# A minibinder against a Fusarium 2EXR domain

An exposed phenylalanine on one of the target's helices was the landmark of this site, with a run of acidic residues and a leucine-rich patch nearby. The target was a 2EXR domain-containing protein from the Fusarium solani species complex. All structures and binding effects described here were computed, and none was measured.

Target sequence: MATFHPFSRLPFEIRTIIWQMTVEPRQVELRINRPPGIFRTLSAMSTTPVPAVMQVCHEARNLGLYQREFTFGDEPRYLWVNLEIDLISIGKTSFRQLGDDRRIIRRIKCQRENSTNFFNSALREIKEFTNLNEMHIVCEDGLLAWQDAWEYLPWPCPRDNVRFIDIESGEMVDGYTLDKRCDEILAQEEEQV

Starting binder, 63 residues: MSERRREALEKYERRYKAIRRLGRVEIETFNVEDPDGRPLEVVRVDVDTGREKLRYNFIIPLD

A model of the two together, with the target as the first chain:
């Protein structure tokens, strides 16, 4: 049988480079499972597959390309993530439910309405994201509802790394672009009226 | 008043004048504190243009 699998014949240093090249930014879904009952422990769950490289062989798994994170309660539940590059997507999960894991997340994506609840609850909870570099908000109430948030809210990461996503189109904009777009839209409407 | 507050009020006045022409407007305001305890006023402007419902939130520092 002719071999198309010369990988095992490569020097370890070359194999290591190949494994490292498989690491790409991913969106990792993170949800908090709250079982029924007052004595049940919260646990993390995800529909995101384990990275293929972690399933290949002992050598690949032991390179430290991904870490086990988001362990909760007494069960041995965790997710394989690379916190430096992976985008942790929590949907509508409250920031408080993430507990101390807020301190290790580097890139987060959430879905929010710019509502009274957001101001009264979420803003206090985001200060615990002490390692955050990037934040994506899927704008449930539309992009224009968020036109002032970029400038005036105390984001837990650099303001230039806050992104707003149109829930319907999936378009992503930064705060400066959103602010300019708001003025352009309103100026066009004044001309037609 | 602070420069931040002045800038926020100017933006609100300018944009609201344009927004009110889009349709039927409902306004709600509420006060909140940021995590540092600084007071903010949120002005929520909901517009029914007849074709869609739009929301514009304005954030006005109170200090």
């Amino acid at each position: 049988m002719a071999t198309f699998h010369p990988f095992s014949r490569l020097p370890f240093e070359i194999r290591t480079i190949i494994w490292q090249m498989t690491v790409e930014p991913r969106q990792v879904e993170l949800r908090i499972n709250r079982p029924p009952g007052i004595f049940r422990t919260l646990s993390a769950m995800s529909t995101t597959p384990v990275p293929a490289v972690m399933q290949v062989c002992h050598e690949a798994r032991n390179l430290g390309l991904y870490q086990r994170e988001f362990t909760f309660g007494d069960e041995p539940r965790y997710l394989w993530v690379n916190l430096e590059i992976d985008l942790i997507s929590i949907g509508k999960t409250s920031f408080r439910q993430l507990g101390d894991d807020r301190r290790i997340i580097r890139r987060i994506k959430c879905q929010r309405e710019n509502s009274t609840n957001f101001f009264n609850s979420a803003l206090r909870e985001i200060k615990e994201f002490t390692n955050l570099n990037e934040m994506h908000i899927v704008c449930e109430d539309g992009l224009l509802a968020w036109q002032d948030a970029w400038e005036y809210l105390p984001w837990p990461c650099p303001r230039d790394n806050v992104r707003f996503i149109d829930i319907e189109s999936g378009e992503m904009v930064d705060g400066y672009t959103l602010d300019k777009r708001c003025d352009e839209i309103l100026a066009q409407e004044e001309e037609q009226v | 008043m602070s420069e931040r507050r002045r800038e926020a009020l100017e933006k609100y006045e300018r944009r609201y004048k344009a927004i009110r022409r889009l349709g039927r407007v409902e306004i709600e305001t509420f006060n909140v504190e940021d995590p540092d305890g600084r007071p903010l006023e949120v002005v929520r402007v909901d517009v029914d243009t007849g074709r869609e419902k739009l929301r514009y939130n304005f954030i006005i520092p109170l200090d």

The binder met the target with helix 1 and a three-stranded sheet. The sheet covered the phenylalanine, target F119, and strand 3 made backbone hydrogen bonds to target A145, Q147 and D148. A script chose the mutations, all in the binder, and each candidate was compared with the working design, the best up to that point.

## Around target L186

Candidate 1, A18V, ranked far worse than the starting design. A18 on helix 1 had rested against target L186 and E190, and with valine the complex could not be placed reliably. The branched side chain probably needed more room than this close approach allowed, and valine also suits helices less well than alanine.

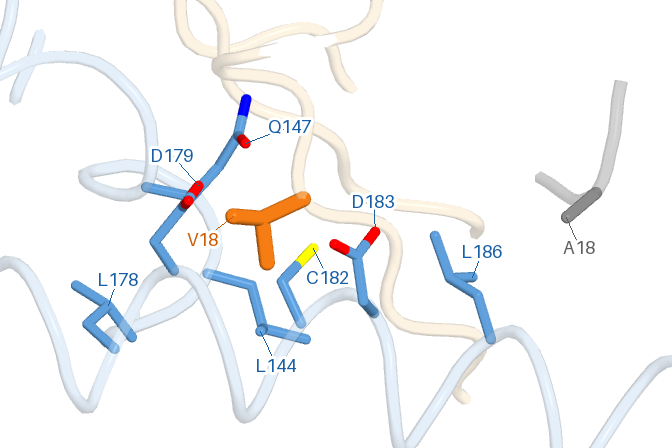
A18V laid onto the earlier pose near target C182, D183 and L186, with the old side chain gray, the new one orange and target residues blue. In every panel, a dashed line is a polar contact in that particular model; the discussion ignores those that don't recur across predictions.

With Y56F, candidate 2 ranked better and became the working design. Y56 on strand 3 had lain against target L144 and C182. Phenylalanine kept those contacts and also reached L186. Removing the hydroxyl likely let the ring settle into this nonpolar patch without burying a polar group.

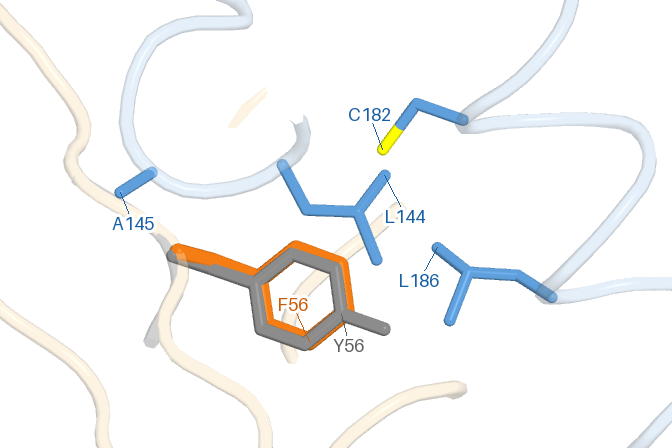
Y56F with target L144, A145, C182 and L186.

## The sheet and the rim at target Y152

Candidate 3, R4L+N57L, ranked about the same and was set aside. Position 4 on helix 1 leaned on target Y152 with either side chain. On strand 3, N57 had hydrogen-bonded to the backbone of target N114 and A145. Leucine replaced those bonds with packing against N114, F119, W146 and A149, while its own backbone still bonded to Q147. Binder R44 and R55 picked up contacts with N114, and I59 lost touch with F119. The gains and losses may have cancelled.

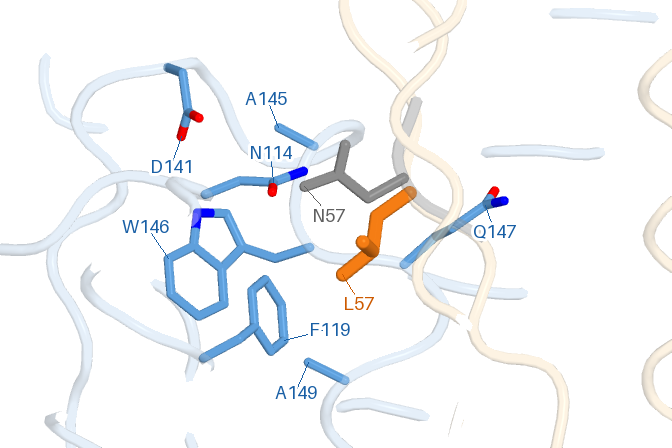
N57L among target N114, F119, A145, W146, Q147 and A149.

V32T+R44I, candidate 4, ranked far worse. V32 on strand 1 had sat against target F119, whereas R44 on strand 2 had only grazed E113 and T116. The variant had no dependable bound structure. Threonine would bring a hydroxyl to an aromatic contact, and isoleucine would remove a positive charge near an acid, but this pair alone could not show which mattered.

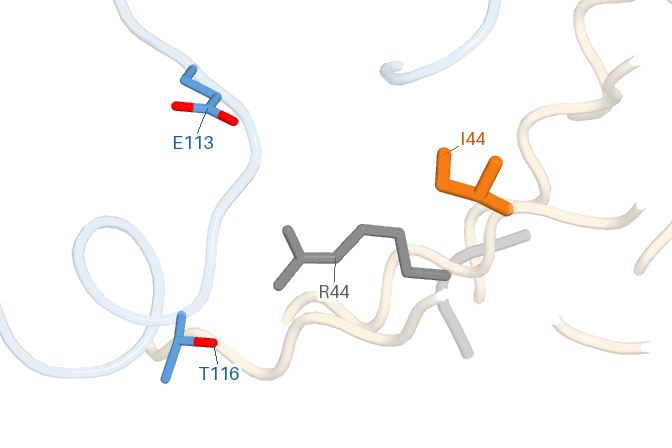
R44I laid onto the earlier pose, with target E113 and T116.

The ranking hardly moved for candidate 5, R4K+P61V, and neither mutation was kept. R4 and P61, the latter on strand 3, had both packed against target Y152, which their replacements only brushed. Elsewhere, binder L40 reached F119 and I59 reached A149, while N57 lost its bond to A145. The looser fit at Y152 seemed tolerable, perhaps because of the added packing.

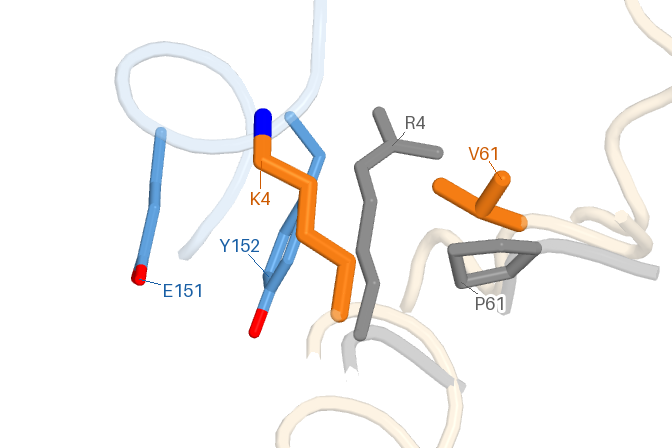
R4K+P61V beside target E151 and Y152.

Candidate 6 combined R55Y+F58Y and ranked worse. R55 on strand 3 had formed salt bridges with target E113 and D141. Tyrosine kept the backbone bond to A145 and still touched D141, but could not pair with either charge. Y58 gained packing and a hydrogen bond at Q147, which F58 had scarcely touched. Binder R44 took up E113, while the contacts of A8 with Y152, K11 with E151 and D34 with P154 disappeared. Losing the arginine was a plausible cause, though neither mutation was tried alone.

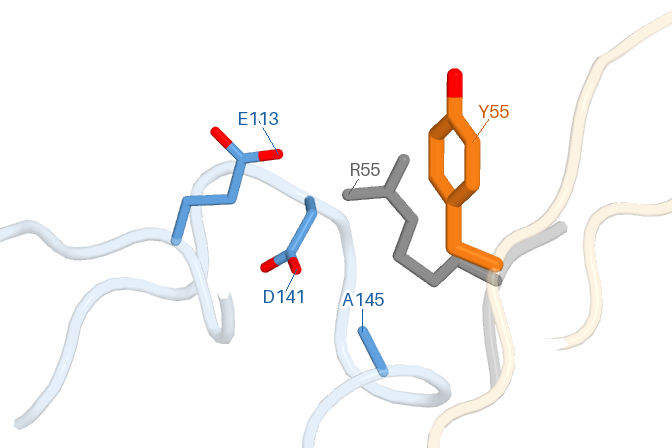
R55Y with target E113, D141 and A145.

## The charged face of helix 1

E7R+L22M ranked better, making candidate 7 the working design. E7 had placed a negative charge close to target E151. Arginine made only glancing contact with E151 and Y152, so any benefit there probably came from relieving repulsion. M22 lay against target E189 as leucine had, binder A18 regained contact with E190, and N57 lost its bond to A145. The improvement belonged to the pair, since neither mutation was isolated.

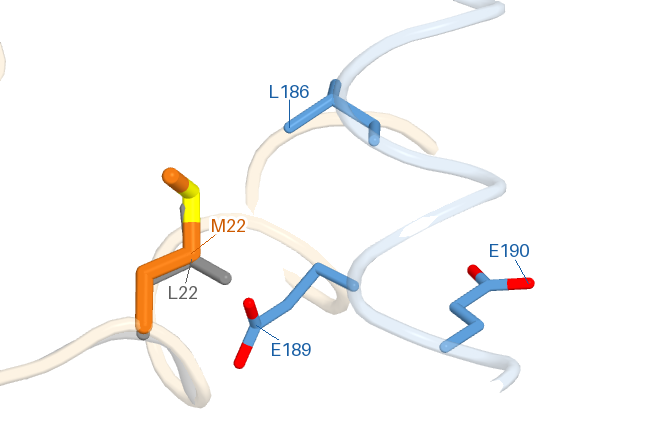
L22M near target L186, E189 and E190.

Candidate 8, K11R, ranked level with the working design and was not adopted. K11 had bridged target D148, E151 and D179. Arginine kept D148 and E151 but let go of D179, while binder R7 formed a salt bridge with E151. Either positive side chain appeared to suit this acidic cluster.

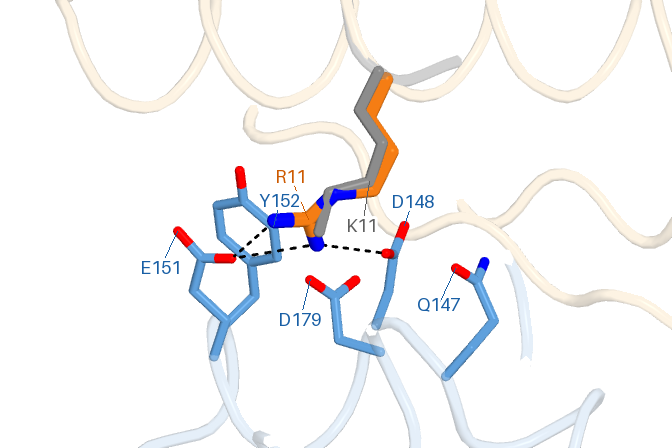
K11R with target Q147, D148, E151, Y152 and D179.

R14K left the ranking essentially unchanged in candidate 9, so arginine stayed. The salt bridge from R14 to target D183 was lost, and the shorter lysine found no lasting partner. Binder F30 gained contact with S115, and R44 paired with E113. The bridge to D183 looked dispensable, at least with the charge preserved and these other contacts forming.

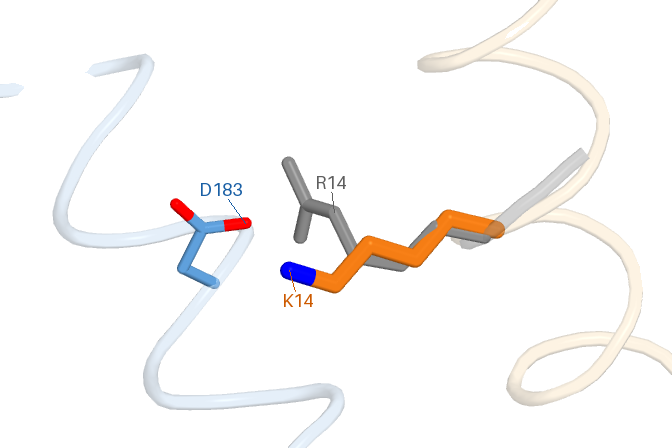
R14K beside target D183.

## Strands 1 and 2 and the loop between them

Candidate 10, V32I, ranked worse. Isoleucine packed against target F119 just as valine had, and binder N57 recovered its bond to A145, so the contacts did not explain the drop. The extra methyl group may have crowded an already snug fit.

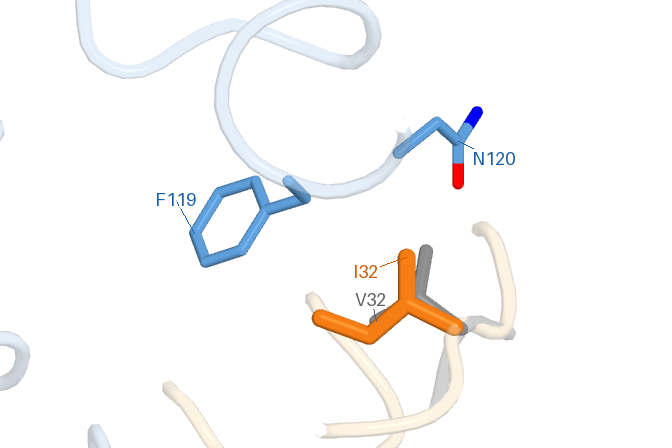
V32I with target F119 and N120.

D34L made candidate 11 rank better, and it was carried forward. Both side chains at this strand 1 position touched target P154, but leucine offered the proline ring a nonpolar partner, which probably suited it better than a carboxylate. Neighboring binder P35 exchanged its contact with P154 for one with R124. The gain came despite A8 losing Y152 and R55 losing its salt bridge with D141.

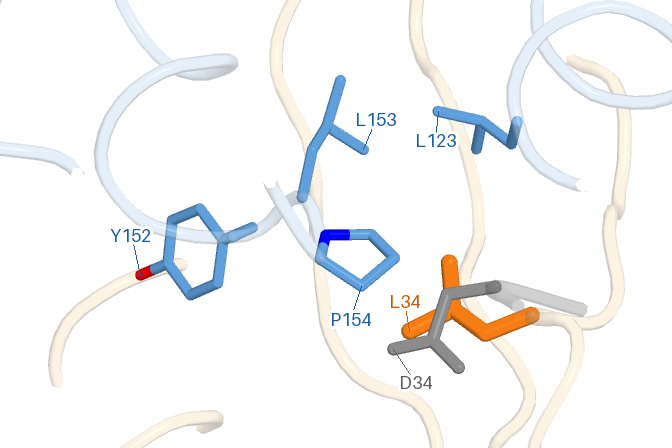
D34L with target L123, Y152, L153 and P154.

Candidate 12 carried R44I alone and ranked far worse. R44 had no persistent target contact in the working design, yet its replacement left the binding pose uncertain. The contacts gave no explanation. The arginine might have supported the binder's sheet or contributed a longer-range attraction to target E113. The result suggested that R44I could account for the fall in candidate 4, leaving the effect of V32T unknown.

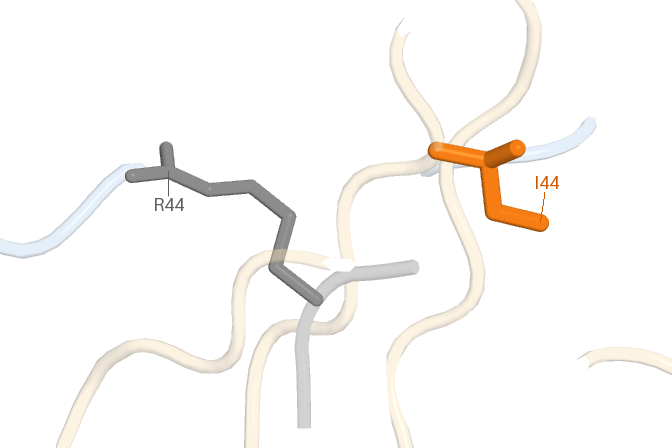
R44I laid onto the earlier pose, with no target residue near enough to draw.

There was little to separate candidate 13, D36N, from the working design, which was retained. D36 in the loop had no regular partner on the target, and asparagine only skimmed P154. The charge at this peripheral position seemed to matter little.

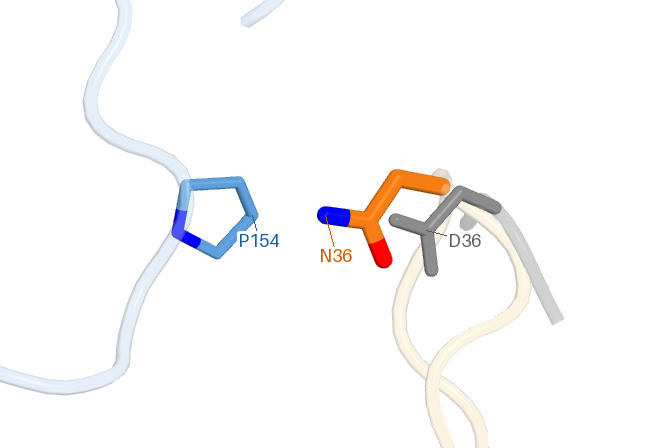
D36N near target P154.

Candidate 14, V43I, also ranked about the same and was dropped. Neither side chain at this strand 2 position engaged the target consistently, and the sheet apparently accommodated the slightly larger one.

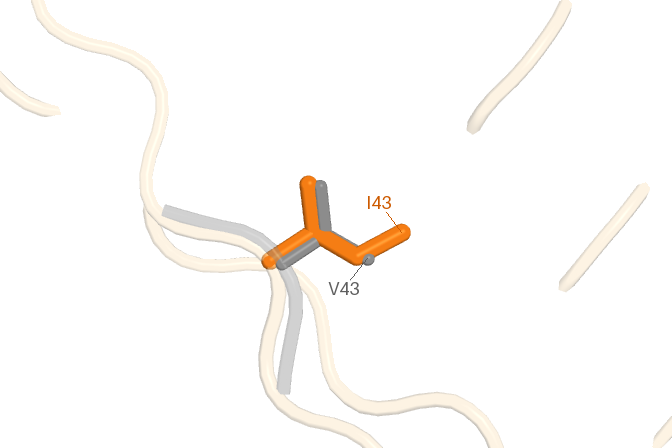
V43I, with no target residue close enough to show.

For candidate 15, E41R, the ranking again held steady, and glutamate was retained. Neither residue at this strand 2 position kept contact with the target. Binder A8 returned to Y152 and N57 to the backbone of A145, but both contacts had come and gone in other candidates. Adding positive charge away from the interface brought no evident benefit.

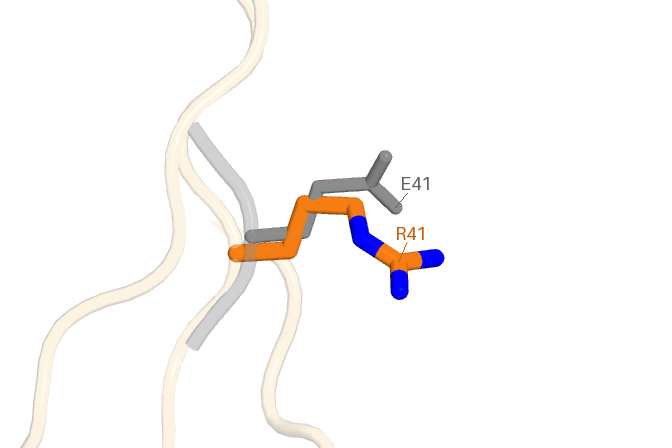
E41R, with no target residue within drawing distance.

## The interface as a whole

The best design was candidate 11, carrying E7R+L22M+D34L+Y56F. It ranked far better than the start, and its interface was predicted with confidence.

Final binder sequence: MSERRRRALEKYERRYKAIRRMGRVEIETFNVELPDGRPLEVVRVDVDTGREKLRFNFIIPLD

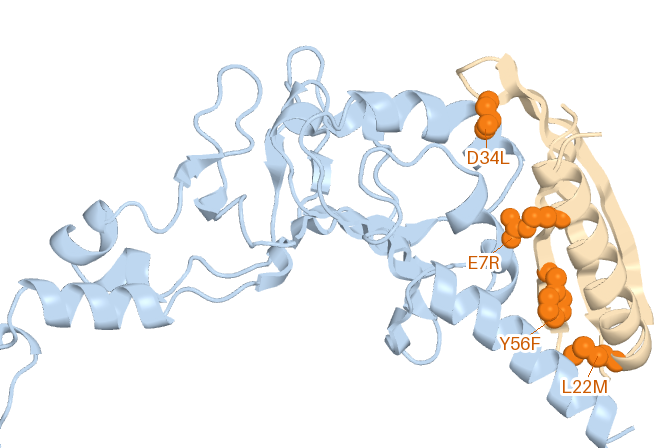
The final complex, with the target pale blue, the binder pale orange and side chains that differ from the start as orange spheres.

The predictions favored closely fitted nonpolar side chains on the target's hydrophobic patches. Binder F30, V32, V42 and I59 covered target F119, with valine preferred to isoleucine at 32. Phenylalanine at 56 suited target L144, C182 and L186, and leucine at 34 suited P154. Binder A18 and I19 met L186, with the small alanine preferred at 18. Strand 3 kept its backbone bonds to target A145, Q147 and D148.

Around that core, the predictions favored positive side chains facing the target's acids. Lysine or arginine served at binder position 11 against D148, E151 and D179. Binder R15 paired with D179 and D183, R21 with E190, R51 with E189 and R55 with E113, although R15, R21 and R51 were never varied. Arginine at 7 with methionine at 22 was favored as a pair.

The changes to avoid, by these predictions, were added bulk at binder positions 18 and 32, polar or charged groups against the nonpolar patches at 56 and 34, and the R55Y+F58Y combination. R44 was also worth keeping over isoleucine, despite its sparse contact with the target.